The target is a histidine phosphatase from Schaalia: MAAPPCSVNNGEMEHTLVLVRHAHAEPYADGGDHARPLSSRGHEQARLLGQRLAQILPTCDVAVYSDARRTQETAEHLLRACPAEVAWADRSLYTAYPKDILTLISQINDARTLVIIGHEPTISEVGSLLAIDSHAISRGVPTATALVLRHNAEWSTLHDQQCELEVLYQG

The starting binder is a 71-residue minibinder: MSRATRRAYRRAIRIMRRVLRRKGEPGVRFDTTRPDYRLSESGKFAVFKFRFRDTRGRDTSILIAVRIRRS

Computed backbone of the complex, before any changes:
């Protein structure tokens, strides 16, 4: 049995950020890119990823995700396994740049656990900015990959290269 | 809206103004009369969505999450 991470000590609570690239999607939809649904493989990827997340993060405080159909469907699978206190689909994450995601993270006050589901390359770029060691994600990540970033300070104090990174692959 | 939620909303408005200053858009107006929000089932958190038109003419939004506190 592994000991808890040393970064969790003496009155400070560990904060966990999970950045997720949506699962595999159909290449086309009549409503255009925003409307592309998950493929049958994508649904299975997301279901399995949810099961893995539940072993690490049985609940979360806040989940925010792109309002694209593929990210909403990914979120449905993940949040079924790892329920969120509050979940919100938002258009701003569909076209977000890394700085937009960092701004969002800094405004999530008092939450210990945060899940963000979005798109490449933004997901891996944010992960690379925040991780102490981002070697594993330097070229991006497959669909239905979760970047689990842990630190023991408030989100508002988060700076580059402060998080321990664990990567969960399903794809 | 409960007294605690109204207090959280006022806090969210102050945070939103700080965010706009950091983005270089301190004069941008947003609606504060109709809160667009979701509460957690436990009542522990609220997420407020603020829609605005930025200085480049884009319609956009910012989400601000706050813990609902009793006091």
């Amino acid at each position: 049995m592994a000991a808890p991470p040393c970064s969790v000590n003496n009155g400070e609570m560990e904060h966990t950020l999970v950045l997720v690239r949506h699962a595999h999607a159909e290449p086309y939809a009549d409503g255009g890119d925003h409307a592309r649904p998950l493929s049958s493989r994508g649904h299975e990827q997301a279901r399995l990823l949810g099961q893995r997340l539940a072993q690490i993060l049985p609940t979360c405080d806040v989940a925010v995700y792109s309002d694209a159909r593929r990210t909403q469907e990914t979120a449905e699978h993940l949040l079924r396994a790892c329920p969120a206190e509050v979940a919100w689909a938002d258009r701003s994450l569909y076209t977000a740049y890394p700085k937009d995601i960092l701004t969002l993270i800094s405004q999530i006050n008092d939450a210990r656990t945060l899940v963000i589901i979005g798109h490449e390359p933004t997901i891996s770029e944010v992960g690379s900015l925040l991780a102490i060691d981002s070697h594993a994600i330097s070229r991006g990540v497959p669909t239905a990959t979760a970047l689990v970033l842990r630190h023991n300070a408030e989100w508002s104090t988060l700076h580059d290269q402060q998080c321990e990174l664990e990567v969960l692959y399903q794809g | 809206m409960s007294r605690a939620t109204r207090r959280a909303y006022r806090r969210a408005i102050r945070i939103m103004r700080r965010v706009l200053r950091r983005k270089g858009e301190p004069g941008v107006r947003f609606d504060t009369t109709r809160p667009d929000y979701r509460l957690s089932e436990s009542g522990k958190f609220a997420v407020f969505k603020f829609r605005f038109r930025d200085t480049r003419g884009r319609d956009t939004s910012i989400l601000i999450a706050v813990r609902i506190r009793r006091s």

The site combines a hydrophobic patch around target Val86, Trp88 and Ile108 with the acidic Asp61, Glu85, Asp90 and Asp110. The binder's third strand pairs with the backbone of target Gln107 and Asn109. All structures and outcomes here are computed predictions, untested by experiment. Mutations are always in the binder, and each design is compared with the parent sequence, the best so far.

## Design 1

Q: Which is predicted to bind more tightly, Lys44Arg or the parent sequence?

A: The Lys44Arg design, which is carried forward. Neither side chain at this loop position touches the target steadily, so the contacts leave the gain unexplained.

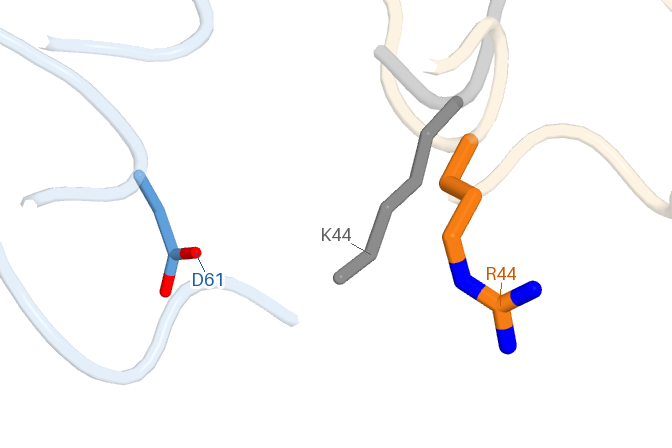
Lys44Arg near target Asp61, with the old side chain gray, the new orange and the target blue. Only one of the repeated predictions is pictured each time, with dashes for its possible hydrogen bonds; some don't hold up in repeat predictions, and the text doesn't count them.

## Design 2

Q: Briefly, what does Lys49Arg do?

A: It improves predicted binding and is kept. In strand 2, both residues lie against target Trp88 and form a salt bridge with Asp90. Arginine's flat, charged tip may suit that aromatic and acidic pair better. Binder Phe45 also gains contact with target Val86.

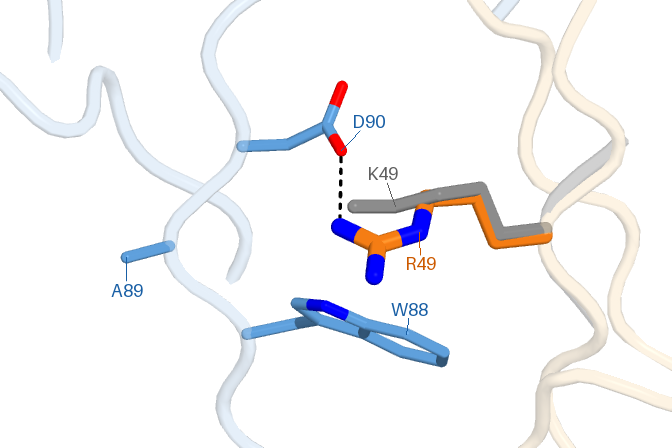
Lys49Arg with target Trp88, Ala89 and Asp90.

## Design 3

Q: What happens if Asp36Asn and Ile64Tyr are introduced?

A: Predicted binding decreases, so both are dropped. Binder residues 36 and 38, in strand 1, lose contact with target Trp88, while residue 64 in strand 3 still meets target Gln107. Reduced packing around the tryptophan may matter, but neither mutation is tested alone.

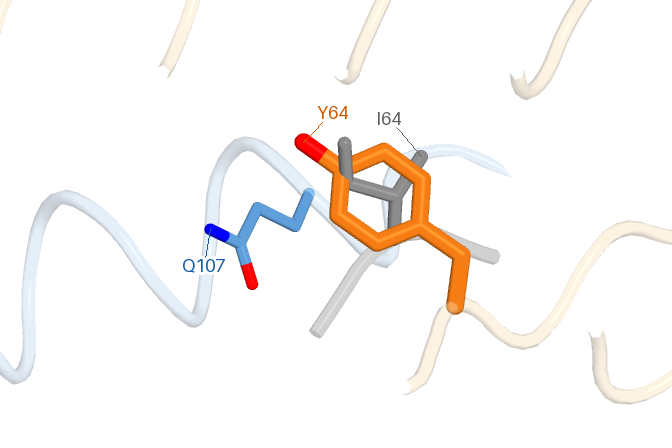
Ile64Tyr with target Gln107.

## Design 4

Q: Does Leu63Pro change binding?

A: No, predicted binding is about the same, and the parent sequence stays. In strand 3, leucine touches target Val64, Trp88 and Leu104. Proline keeps only Trp88 of these but adds a backbone hydrogen bond to target Gln107 as the binder shifts, perhaps an even trade.

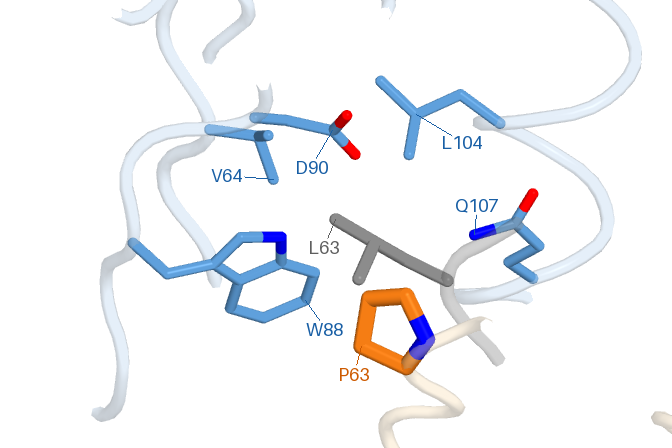
Leu63Pro with target Val64, Trp88, Asp90, Leu104 and Gln107.

## Design 5

Q: Is Arg11Ile with Leu63Pro likely to gain or lose affinity?

A: A large gain is predicted, and this becomes the parent sequence. Proline makes the same trade as before. In helix 1, Ile11 only grazes target Asn109, where arginine had no lasting contact. The binder shifts, bringing its Ile15 against target Asn109 and its Arg18 into a hydrogen bond with the backbone of target Ser106.

Since Leu63Pro alone is neutral, Arg11Ile makes the difference here, possibly by letting the helix settle closer. Whether it needs the proline is untested.

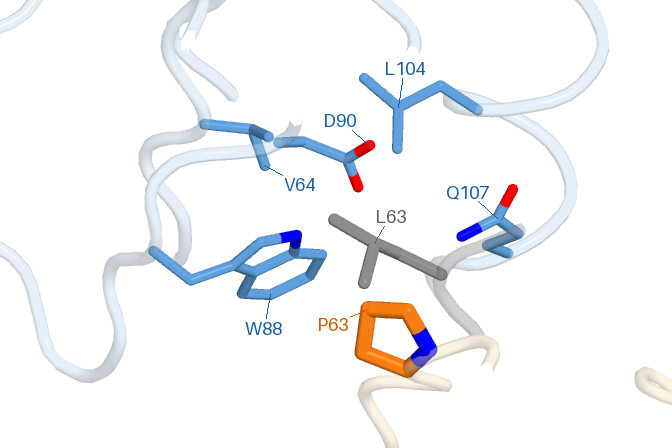
Leu63Pro in the double mutant, with target Val64, Trp88, Asp90, Leu104 and Gln107.

## Design 6

Q: Frankly, is Ser40Leu with Ile62Leu good or bad news?

A: Bad news: predicted binding suffers greatly, and both are dropped. In the parent sequence, loop residue Ser40 hydrogen-bonds to target Glu85, and Ile62 in strand 3 touches target Gln107. The mutant cannot be placed reliably on the target. Losing serine's hydroxyl is a plausible cause, though Ile62Leu may contribute.

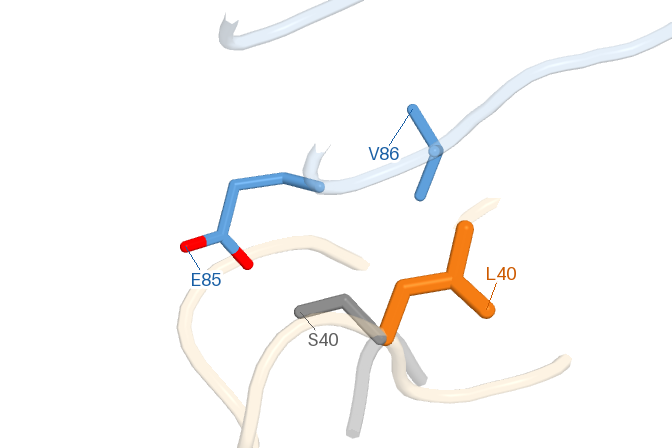
Ser40Leu overlaid on the parent's pose, with target Glu85 and Val86.

## Design 7

Q: Which binds more tightly in the prediction, Ser61Val with Ile68Val or the parent sequence?

A: Neither; they look equivalent, so the parent stays. Binder positions 61, in strand 3, and 68, in a loop, make no lasting target contact before or after, which probably explains the tolerance.

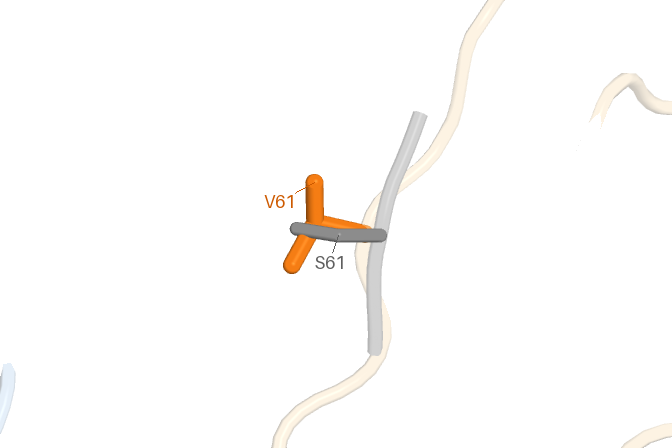
Ser61Val, with no target residue near enough to draw.

## Design 8

Q: In short, how does Phe45Met affect binding?

A: It impairs predicted binding and is dropped. From strand 2, phenylalanine spans target Asp61, Val62, Glu85, Asp110 and Ala111, whereas methionine reaches only Glu85 and Val86. A broad, rigid ring seems to fill this space better than a flexible chain.

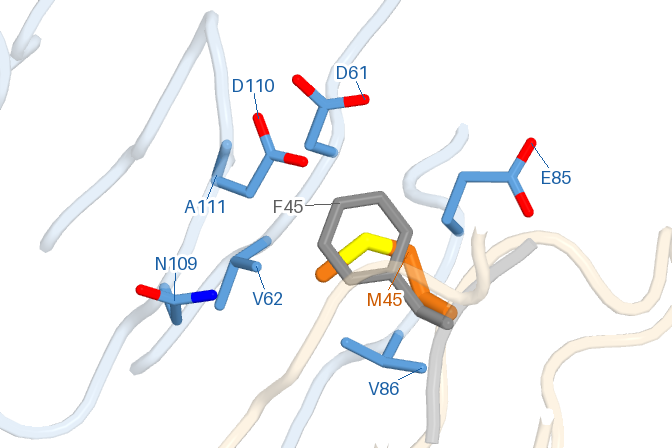
Phe45Met with target Asp61, Val62, Glu85, Val86, Asn109, Asp110 and Ala111.

## Design 9

Q: Suppose Arg69Lys is introduced. What happens?

A: Predicted binding stays put, as does the parent sequence. Either loop residue forms a salt bridge with target Asp110, so the shape of the charged group appears unimportant.

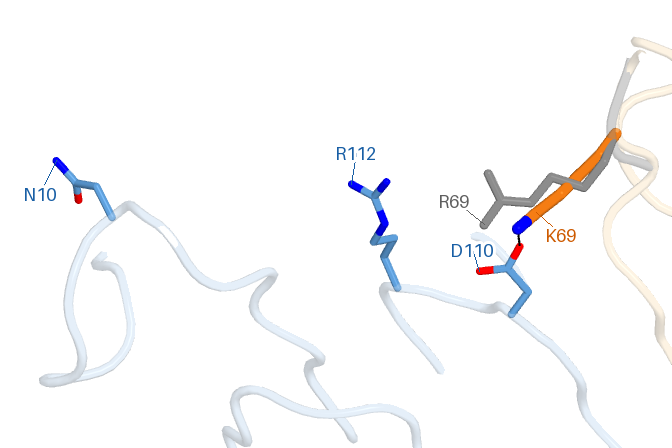
Arg69Lys with target Asn10, Asp110 and Arg112.

## Design 10

Q: Does Ile15Val alter binding?

A: No, it is predicted to stay about level, and the mutation is not kept. Valine preserves this helix position's contacts with target Gln107 and Asn109, suggesting that isoleucine's extra carbon is dispensable.

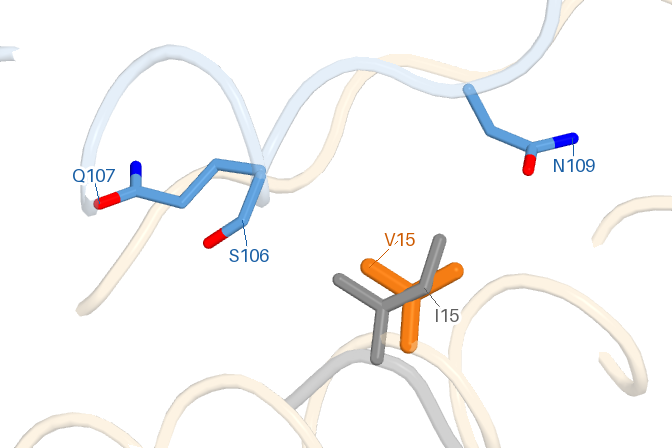
Ile15Val with target Ser106, Gln107 and Asn109.

## Design 11

Q: Is Ile15Val with Ile62Val likely to gain or lose affinity?

A: Likely neither; predicted affinity holds, and the parent sequence stays. Both valines retain the isoleucines' contacts, with target Gln107 and Asn109 from the helix and Gln107 from strand 3. Smaller branched side chains seem sufficient, although binder Ala65 loses its packing against target Ile108.

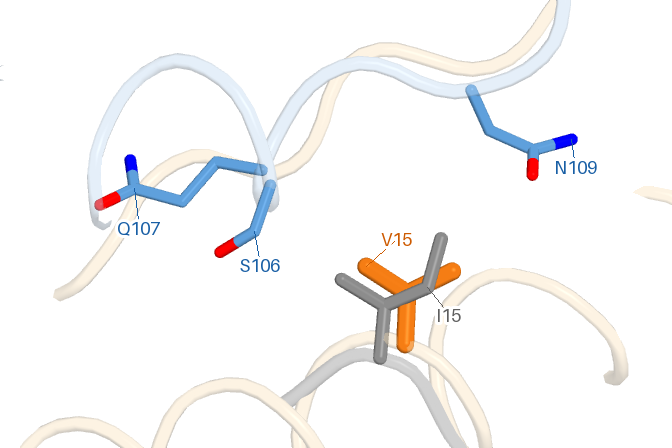
Ile15Val in the double mutant, with target Ser106, Gln107 and Asn109.

## Design 12

Q: Plainly, is Arg22Asn with Arg44Glu good or bad news?

A: Bad news: predicted binding falls sharply, and both are dropped. In the parent's helix, Arg22 just brushes target Leu102, Thr103 and Ser106, while its loop residue Arg44 now forms a salt bridge with target Glu85. No dependable binding arrangement emerges for the mutant. Glutamate probably repels Glu85, but the two mutations' effects cannot be separated.

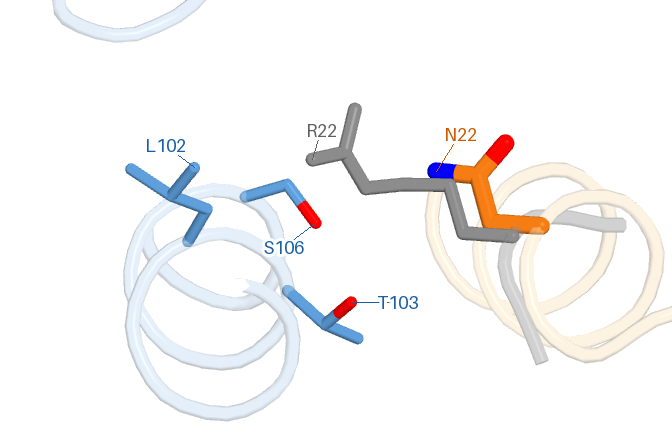
Arg22Asn overlaid on the parent's pose, with target Leu102, Thr103 and Ser106.

## Design 13

Q: Compare Arg22Pro plus Phe45Leu with the parent sequence: which binds more tightly?

A: The parent is predicted to, and it stays. Pro22 makes no steady target contact, and Leu45 gains target Val86 but loses Val62, Asp110 and Ala111. The binder shifts, breaking hydrogen bonds from its Arg18 and Ser40. Proline may distort the helix, and the missing ring may also cost, as Phe45Met suggests.

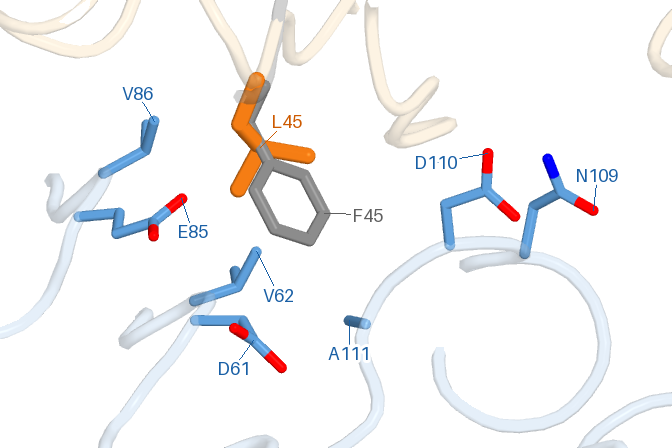
Phe45Leu with target Asp61, Val62, Glu85, Val86, Asn109, Asp110 and Ala111.

## Design 14

Q: Briefly, what does Arg69His do?

A: It has little predicted effect and is not kept. A hydrogen bond replaces the loop's salt bridge to target Asp110, so a polar contact may be enough here.

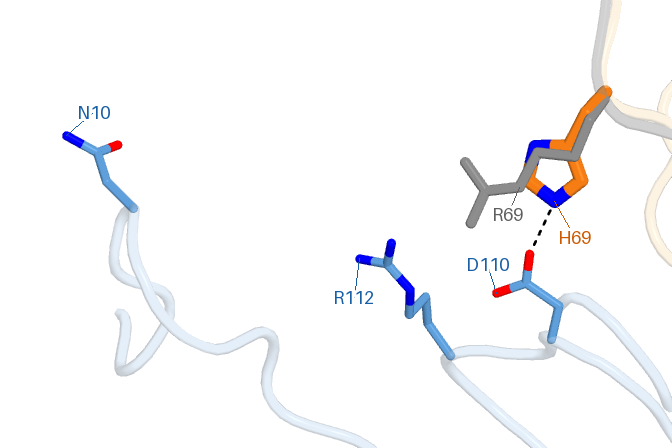
Arg69His with target Asn10, Asp110 and Arg112.

## Design 15

Q: What happens if Ala65Ile is introduced?

A: Predicted binding holds steady, and the parent sequence stays. Both strand 3 residues rest against target Trp88 and Ile108 and pair with the backbone of Gln107 and Asn109. That pairing probably matters more than side-chain size.

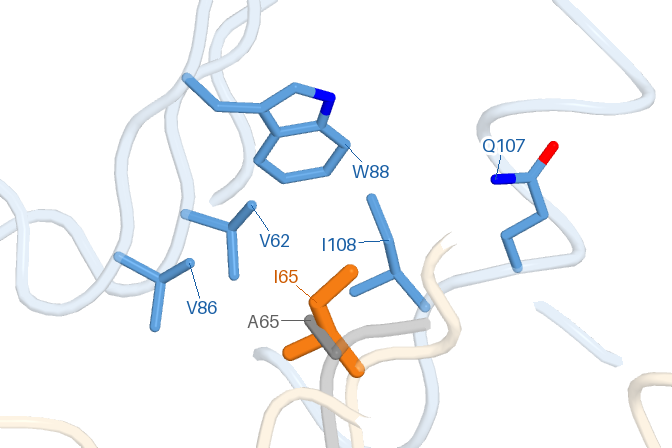
Ala65Ile with target Val62, Val86, Trp88, Gln107 and Ile108.

## What the target favors

Design 5 is best overall, carrying Arg11Ile, Lys44Arg, Lys49Arg and Leu63Pro, and is predicted to bind far better than the start: MSRATRRAYRIAIRIMRRVLRRKGEPGVRFDTTRPDYRLSESGRFAVFRFRFRDTRGRDTSIPIAVRIRRS

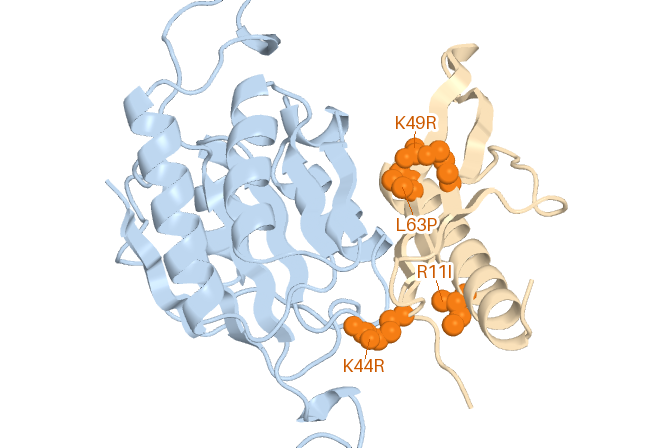
The final complex, with the target pale blue, the binder pale orange and the mutated side chains as orange spheres.

The predictions favor a binder whose residues 63, 65 and 67 make backbone hydrogen bonds along target Gln107 to Asn109, with helix residues 15, 18 and 19 alongside. They prefer isoleucine to arginine at binder position 11, at least with Pro63, and arginine to lysine at 44 and 49.

Binder Val47, Pro63 and Ala65 give target Trp88 a nonpolar cover, and phenylalanine fares best at position 45. Target acids meet polar or positive partners: binder Ser40, Ser42 and Arg44 for Glu85, and binder Arg67 and Arg69 for Asp110. The binder tolerates valine at 15 and 62, isoleucine at 65, and lysine or histidine at 69.

The predictions argue against losing the ring at 45. Less certainly, because the evidence comes from paired mutations, they also disfavor leucine at 40, an acid at 44, asparagine or proline at 22, and Asp36Asn with Ile64Tyr.